# Mutating a nanobody against a SpoIIE family protein phosphatase

The target is a bacterial SpoIIE family protein phosphatase: PGYLPLAGETASGDAWAVARQRHTLTLLMVDGLGHGPEAAKAATAAVQAMAQQPSLRPAEQLAVCHQALRTTRGAALAVALLDPAAGLLHFAGVGNISACIIDHGPRRQLVSHNGIVGHNMRKVQEFTLPCAPGALIVMASDGISTQWDLDQYPGLAGCAPSVIAAVLLRDCARGRDDASVLVQRCPEAA

The starting binder is a nanobody, numbered sequentially along its chain: QVQLVESGGGLVQAGGSLRLSCAASGSIFSTGPSGWYRQAPGKQRELVAVITSSGSTKYADSVEGRSTISSDNAKNTVYLQLSSLKPEDTAVYYCNAFRFTYVGGEILEEYWGQGTQVTVSS

Co-folded model of the target and the binder:
């Protein structure tokens, strides 16, 4: 994962967190609304809420974050729960954080609901998709262009997630706002 | 790797008290949530108490009012004080904690202890 604050800002408006449990992984990405300190306040509150309750399912995590962000300007938020033993990924998102699964073909987009966590968050449906061993889960804030294709980089899809994230940040950051990308490879099922 | 080791279990009569301890081999309790779970024979593991890194606590209904979870970061130890023990409190008690690491984002990693037996006789 990579992260660059804007010039002249005192704090970033994007953040991410990962909770590793014995059999599952939970991935969270947040993009705080507004700019400077107000966006950072929302992002920090979301990550802190996850850190205090790291074992929630995606829709539950969004609900908890919704309450935690009530005193902020709100945020876009995406949560993925990876269950390698079941070969599944569970996802819930609100706003414009992009998320996808890549597994030897066109990337499969994960669907977010419209809204603002902390303010106008409508019903959140949790989606479940197959997630095969070796598949990549990519989450990115709106500071990252969605026009990328890993197949344009020979060998990249097989590299460590940190290398993939660095390439996406280098080549696809829009350059005007905070940009964050989180890449996770689905581990082998036990 | 952090190891969690529970102690303080044993046989106690109904109405008695026990203090369970969970010692960690490294610093873990100051940055993430930790807590106690229990599992009676033939039943699923259930939450007993949790304490967050900010000191907030939550208790299962079955032990509310007769349990206290606390931490001592200097000793790398989390405690569960149980009082007014009942036979239905008989179970293996497990310590759980998340280790926090910051690497440009927050990573929390879950750890479990091996458990300590609590047996409450009538």
């Amino acid at each position: 994962p990579g992260y660059l604050p804007l010039a002249g800002e005192t704090a970033s408006g994007d953040a991410w967190a990962v909770a590793r449990q014995r059999h599952t992984l939970t991935l969270l990405m947040v993009d705080g609304l507004g700019h400077g300190p107000e966006a950072a306040k929302a992002a920090t509150a979301a990550v802190q809420a996850m850190a205090q309750q790291p074992s929630l399912r995606p829709a539950e995590q969004l609900a908890v974050c919704h309450q935690a962000l009530r005193t902020t300007r709100g945020a876009a938020l995406a949560v993925a729960l990876l269950d390698p033993a079941a070969g599944l990924l569970h996802f819930a998102g609100v706003g414009n954080i992009s998320a996808c699964i890549i597994d030897h073909g066109p990337r499969r987009q994960l669907v977010s609901h419209n809204g603002i966590v902390g303010h106008n968050m409508r019903k959140v449906q949790e989606f479940t998709l197959p997630c095969a061993p070796g598949a990549l889960i990519v989450m990115a804030s709106d500071g990252i262009s969605t026009q990328w294709d890993l197949d344009q980089y020979p060998g990249l899809a097989g590299c460590a997630p940190s290398v993939i994230a660095a390439v996406l940040l280098r080549d696809c950051a829009r350059g005007r706002d905070d940009a964050s990308v989180l890449v996770q490879r689905c581990p082998e099922a036990a | 790797q952090v190891q969690l080791v529970e102690s303080g279990g044993g046989l106690v009569q109904a109405g008695g008290s026990l203090r369970l301890s969970c010692a960690a081999s490294g610093s873990i309790f100051s940055t993430g949530p930790s807590g106690w779970y229990r599992q009676a024979p033939g039943k699923q593991r259930e939450l007993v108490a949790v304490i967050t890194s900010s000191g907030s606590t939550k208790y299962a209904d079955s032990v509310e009012g007769r349990s206290t979870i606390s931490s001592d970061n200097a000793k790398n130890t989390v405690y569960l004080q149980l009082s007014s023990l009942k036979p239905e409190d008989t179970a293996v008690y497990y310590c759980n904690a998340f280790r926090f690491t910051y690497v440009g984002g927050e990573i929390l990693e879950e750890y479990w202890g091996q458990g300590t037996q609590v047996t409450v006789s009538s």

All structures and binding changes here come from a prediction model, not from measurement.

## CDR3 beside the target's W16

What happens when G105A and I107L are made together in the binder's CDR3?

Predicted affinity is much lower, and the starting design remains the baseline. There, binder G105 only grazes target W16, while I107 rests against it. The variant has no reliable pose, so its contacts cannot be read. Alanine may restrict a backbone that needs glycine's freedom, or leucine may fit the tryptophan less well, but the pair does not separate these possibilities.

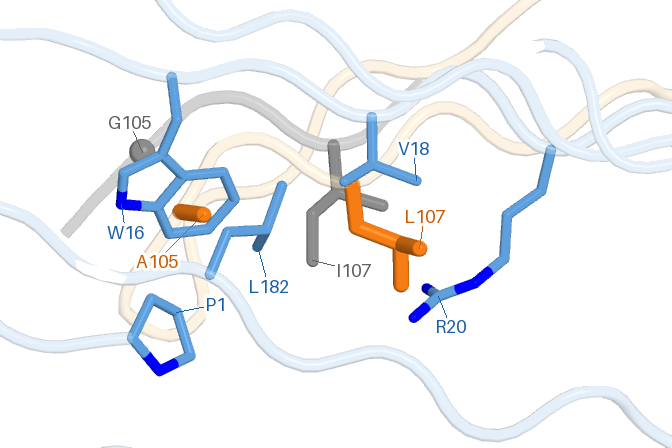
G105A and I107L, laid onto the earlier pose near target W16, V18 and R20, with old side chains gray, new ones orange and target residues blue. The close-ups each come from a single predicted structure, whose polar contacts are dashed; some don't hold up in repeat predictions, and the text doesn't count them.

## Around the target's Q52 and P54

How does S53T, in the binder's CDR2, fare?

It lowers predicted affinity and is dropped. Binder S53 forms a hydrogen bond with Q52, on a target helix. Threonine keeps the hydroxyl and adds a methyl group, yet the model cannot place this variant with confidence, and no contact explains the loss.

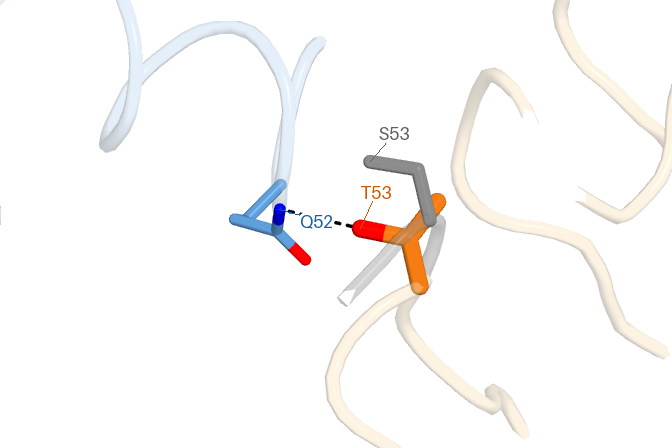
S53T beside target Q52.

Can leucine stand in for a CDR3 aromatic ring, as in F98L?

Predicted affinity falls sharply, so F98 stays. In the baseline its ring lies against Q21 and P54, which sit in two target loops. The variant yields no dependable pose. Leucine is also hydrophobic, but it is smaller and lacks a flat face, so it may be unable to span both residues.

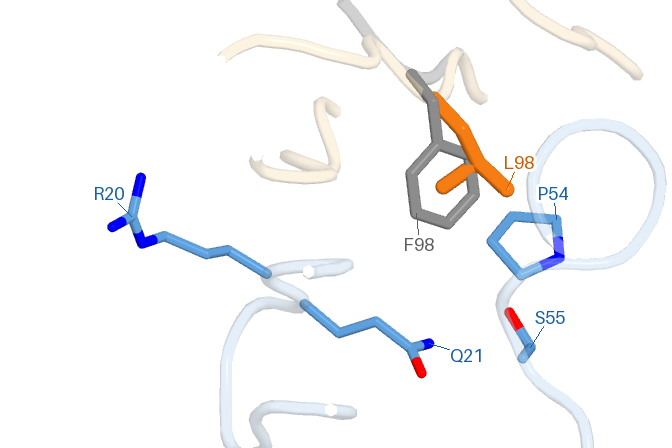
F98L, laid onto the earlier pose near target Q21 and P54.

What does a long, charged side chain do in CDR2, with S54R?

Predicted affinity is about the same, and the mutation is not kept. Binder S54 hardly reaches target Q52, whereas the arginine leans on Q52 and hydrogen bonds to target Q48. The cost of ordering a flexible side chain and displacing its water may cancel what these contacts offer.

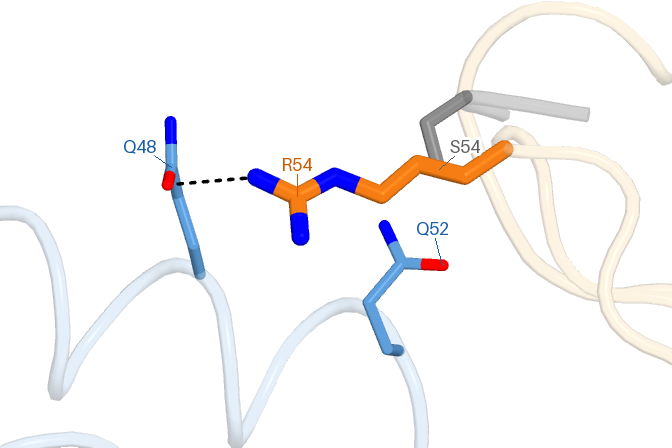
S54R with target Q48 and Q52.

## The paired strands

What comes of combining I107Y and E110D in the binder's CDR3?

The pair gives a much lower predicted affinity and is discarded. In the baseline, binder I107 covers part of target W16. Binder E110 pairs backbone to backbone with target R20, lies against Q21, and hydrogen bonds to both Q21 and the backbone of R22.

No trustworthy pose emerges for the variant. Aspartate is one carbon shorter and may fall short of those partners, while tyrosine may be too bulky beside W16. Either or both could be responsible.

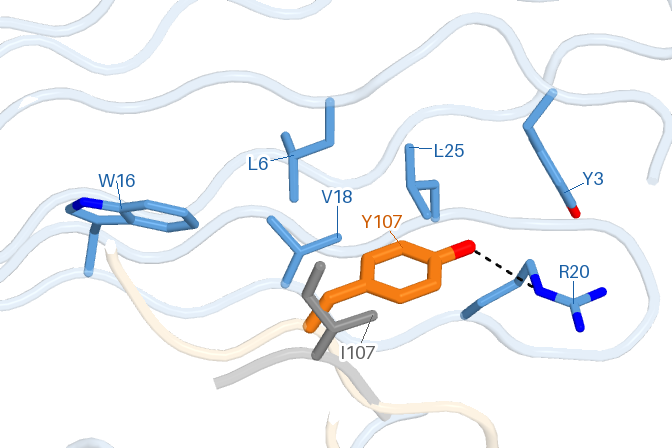
I107Y near target W16, V18 and R20.

And L108V, in the same stretch of the binder?

Here predicted affinity drops steeply, and leucine is retained. Binder L108 makes backbone hydrogen bonds with V18 and R20 in the target's strand, and its side chain nestles against target A19, A51 and P54. Valine leaves the pose uncertain. Although it generally suits strands, it is probably too short to fill this nonpolar patch.

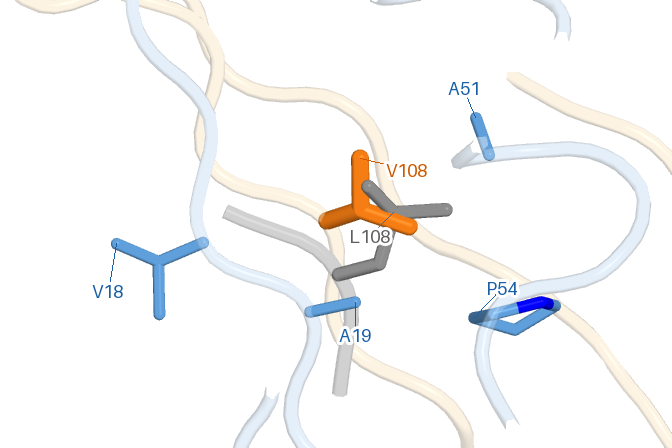
L108V among target V18, A19, A51 and P54.

## The turn of CDR3 and its approach

What is the effect of F100Q in the binder?

Predicted affinity is higher, and this variant becomes the baseline. Binder F100 has no stable contact with the target, and the glutamine only brushes target A51. So faint a contact hardly explains the gain. Replacing a hydrophobic ring that does no work at the interface may favor a useful loop shape.

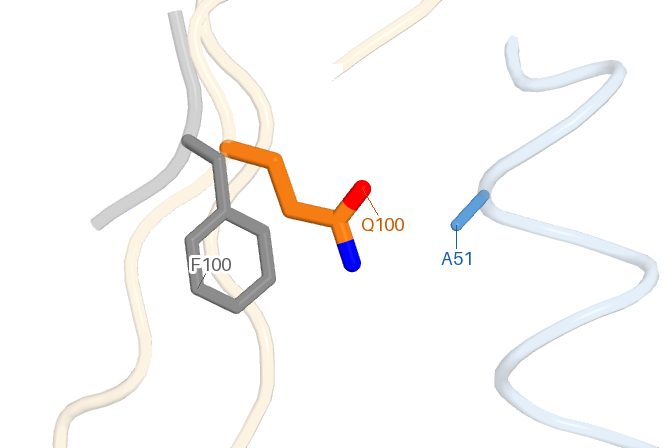
F100Q near target A51.

How does G105A do alone, on the baseline carrying Q100?

It brings a much lower predicted affinity and is set aside. The binder shifts, and A105 loses glycine's light touch on target W16. Binder G104 and E106 both lose their backbone hydrogen bonds to W16, and E106 comes away from target A17.

Glycine can adopt backbone angles that other residues resist, and the turn may need them to line up with the target's strand. This mutation could therefore account for the earlier loss with I107L, whose own effect remains unknown.

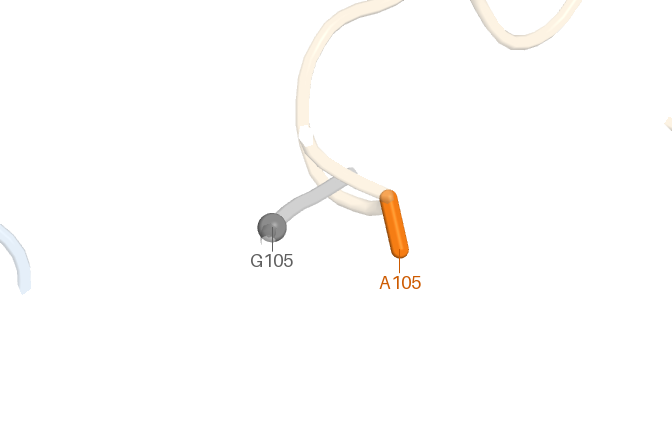
G105A, with the old binder laid onto the new pose and no target residue close enough to draw.

What about a charged residue at the same binder position, G105E?

Again predicted affinity is far lower, so G105 stays. The glycine sits at the edge of target W16, and with glutamate the model settles on no convincing pose. Since a small nonpolar side chain and a longer acidic one both do badly, the likely problem is the loss of glycine itself.

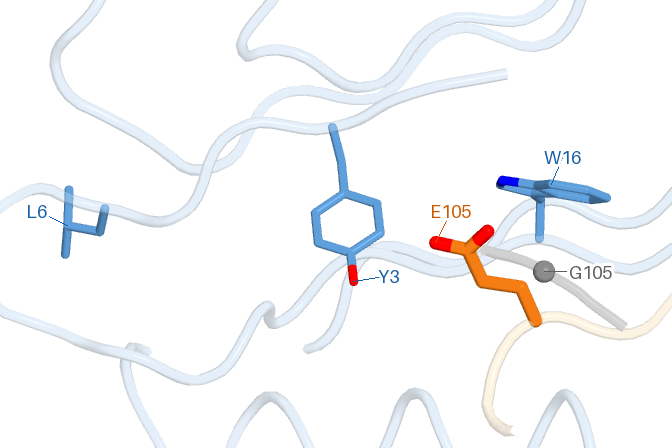
G105E near target Y3, L6 and W16.

What follows from V103S, two binder residues earlier?

Predicted affinity rises, and S103 joins Q100 in the baseline. Both valine and serine merely skim target W16. Elsewhere, binder I107 loses a contact with target V18, and binder E109 loses a salt bridge with target R20, both present in the previous baseline. The contacts thus do not explain the improvement, though a small polar residue may suit the turn better than a branched hydrophobic one.

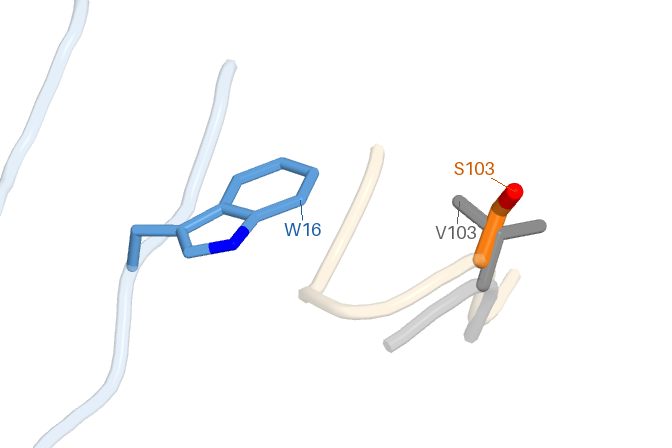
V103S near target W16.

## The target's Q52 and Q21

How does S53T behave in a binder carrying Q100 and S103?

Predicted affinity is essentially unchanged, and serine is kept. In this baseline, binder S53 has no lasting contact with the target, and threonine only just reaches target Q52. The salt bridge between binder E109 and target R20 returns without an evident benefit. The earlier penalty for S53T seems to depend on the rest of the binder.

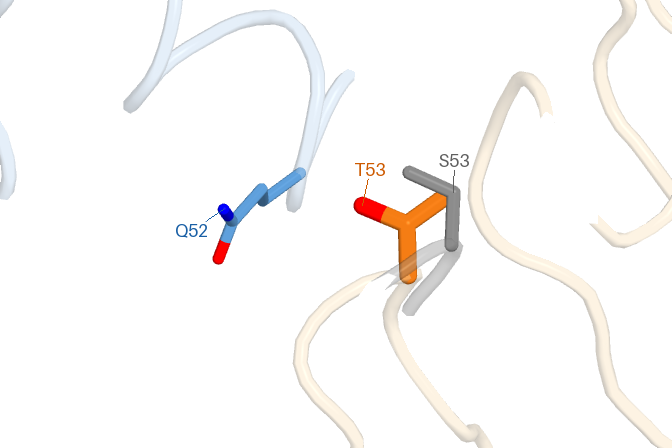
S53T near target Q52.

What if the binder takes a different ring, with F98H?

The result is a far lower predicted affinity, and the baseline stands. Histidine still meets target P54 but gives up the contact that phenylalanine makes with target Q21. Binder E110 also loses its hydrogen bond to Q21, and regaining the salt bridge from binder E109 to target R20 does not compensate. Being aromatic appears insufficient: the larger, nonpolar ring may be needed to reach Q21 and support the bonding around it.

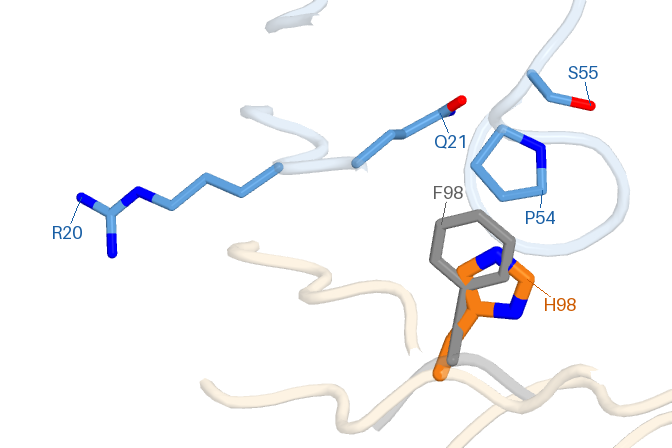
F98H with target R20, Q21, P54 and S55.

## Across the target's strand, helix and loops

What do Y102R and E106V do together in the binder's CDR3?

They give a higher predicted affinity, and both enter the baseline. Neither tyrosine nor arginine at binder position 102 holds a contact with the target. V106 does what E106 did, pairing with the backbone of target W16 and V18 and resting on A17 and V47. Elsewhere, binder S53 regains its hydrogen bond to target Q52, while binder G104 loses its bond to W16 and L108 loses touch with target P54.

Valine favors strands and plausibly suits the nonpolar A17 and V47 better than a charged glutamate does. Neither mutation is tested alone, however, so the credit belongs to the pair.

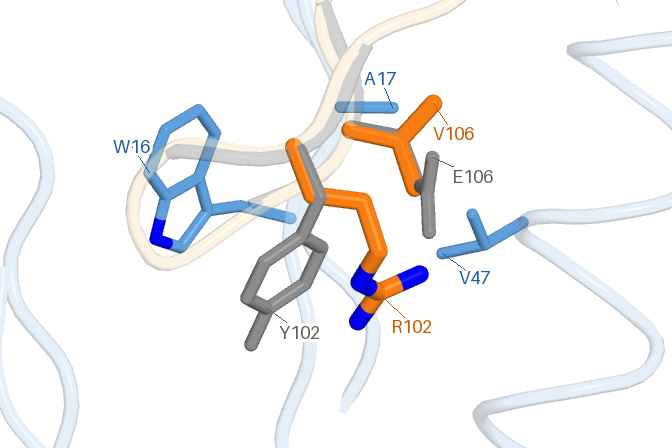
E106V and Y102R, with target W16, A17 and V47.

How does F98L fare on this updated baseline?

Predicted affinity is again much lower, and F98 is retained. This time the contacts can be read: leucine keeps target P54 but misses Q21, just as histidine does. Binder P33, in CDR1, also comes off P54, and binder T52 loses its hydrogen bond to target Q52. Phenylalanine appears to bridge the two target loops and help seat the other CDRs.

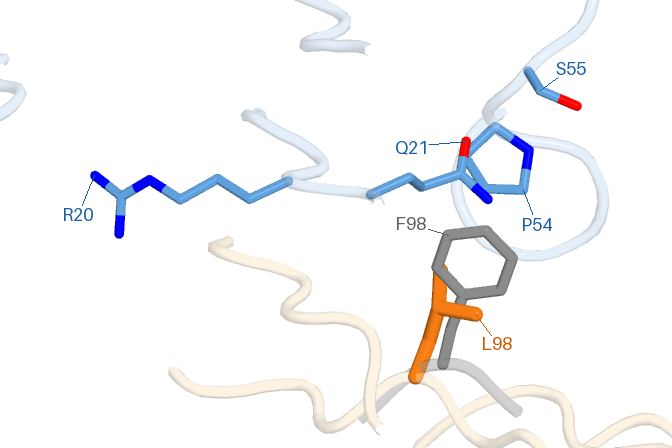
F98L with target R20, Q21, P54 and S55.

What happens when the binder's L108 turns polar, in L108Q?

Predicted affinity is sharply lower, so the mutation is dropped. Glutamine preserves the backbone pairing with target V18 and R20 and the contacts with A19 and A51. It even adds a hydrogen bond to the backbone of A51. That bond probably cannot repay the cost of burying an amide against alanines. Together with the valine result, this suggests that the site needs both leucine's reach and its nonpolar character.

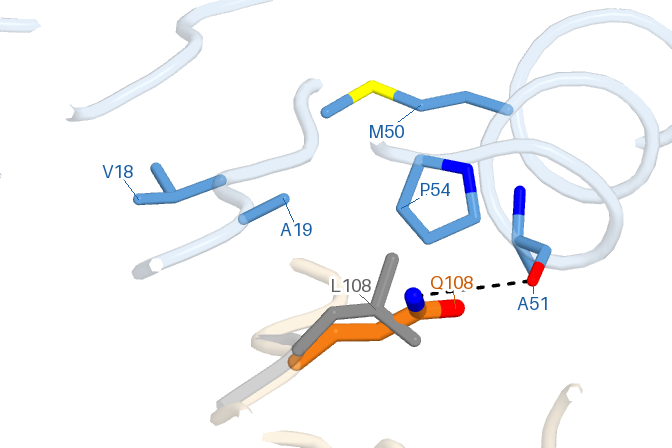
L108Q among target V18, A19, M50, A51 and P54.

What does S53T do in a binder that also has R102 and V106?

Predicted affinity holds about level, and the baseline keeps serine. Threonine maintains the hydrogen bond to target Q52 and adds another through its backbone, but neighboring binder T52 loses its own bond to Q52. This looks like a trade of one bond for another.

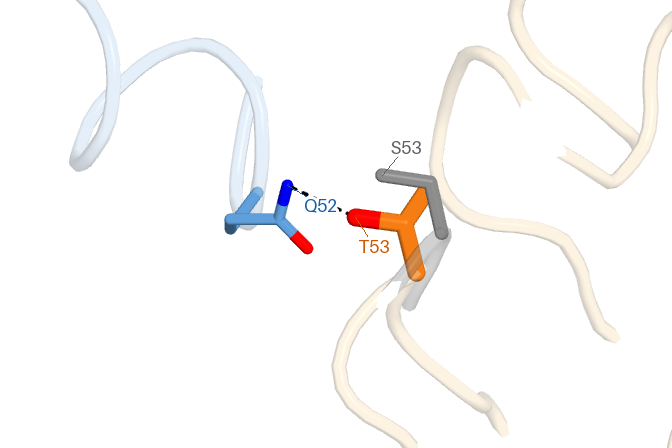
S53T with target Q52.

## What this target wants from a binder

The best design carries F100Q, Y102R, V103S and E106V, with a confidently modelled interface and a much higher predicted affinity than the start: QVQLVESGGGLVQAGGSLRLSCAASGSIFSTGPSGWYRQAPGKQRELVAVITSSGSTKYADSVEGRSTISSDNAKNTVYLQLSSLKPEDTAVYYCNAFRQTRSGGVILEEYWGQGTQVTVSS

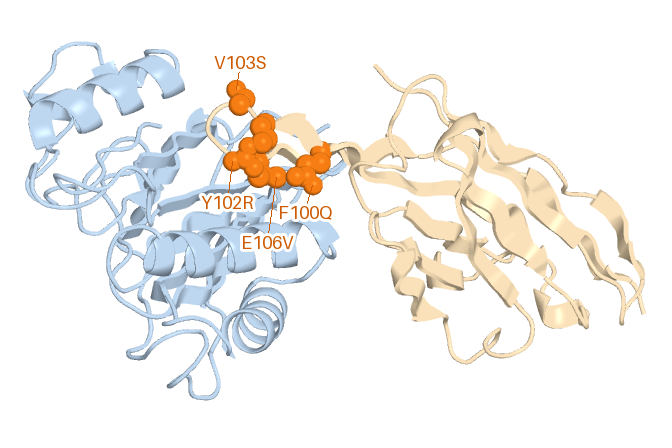
The final complex, with the target pale blue, the binder pale orange and the side chains that differ from the start as orange spheres.

The predictions favor a CDR3 that lies along the target's strand, with binder positions 106, 108 and 110 making backbone hydrogen bonds to target W16, V18 and R20. They favor leucine at 108 against target A19 and A51, phenylalanine at 98 across target Q21 and P54, and glycine at 105 in the turn. Shortening L108 or making it polar, swapping F98 for leucine or histidine, and giving G105 a side chain are the clearest things to avoid.

The best design also has V106 on target A17 and V47, I107 on W16, and E110 bonded to Q21 and R22, although these positions are only tested in paired mutations. Binder E109 forms a salt bridge with target R20, but that contact does not track predicted affinity. Binder P33 rests on target P54, and the small hydroxyl residues T52 and S53 bond to target Q52. Extra contacts from CDR2 bring no predicted gain.

Every retained step includes replacing a hydrophobic or aromatic CDR3 residue that has little or no target contact with a polar or charged one, at position 100, 102 or 103. The predictions favor preserving the strand pairing and its closely fitted side chains while adjusting the loop around them.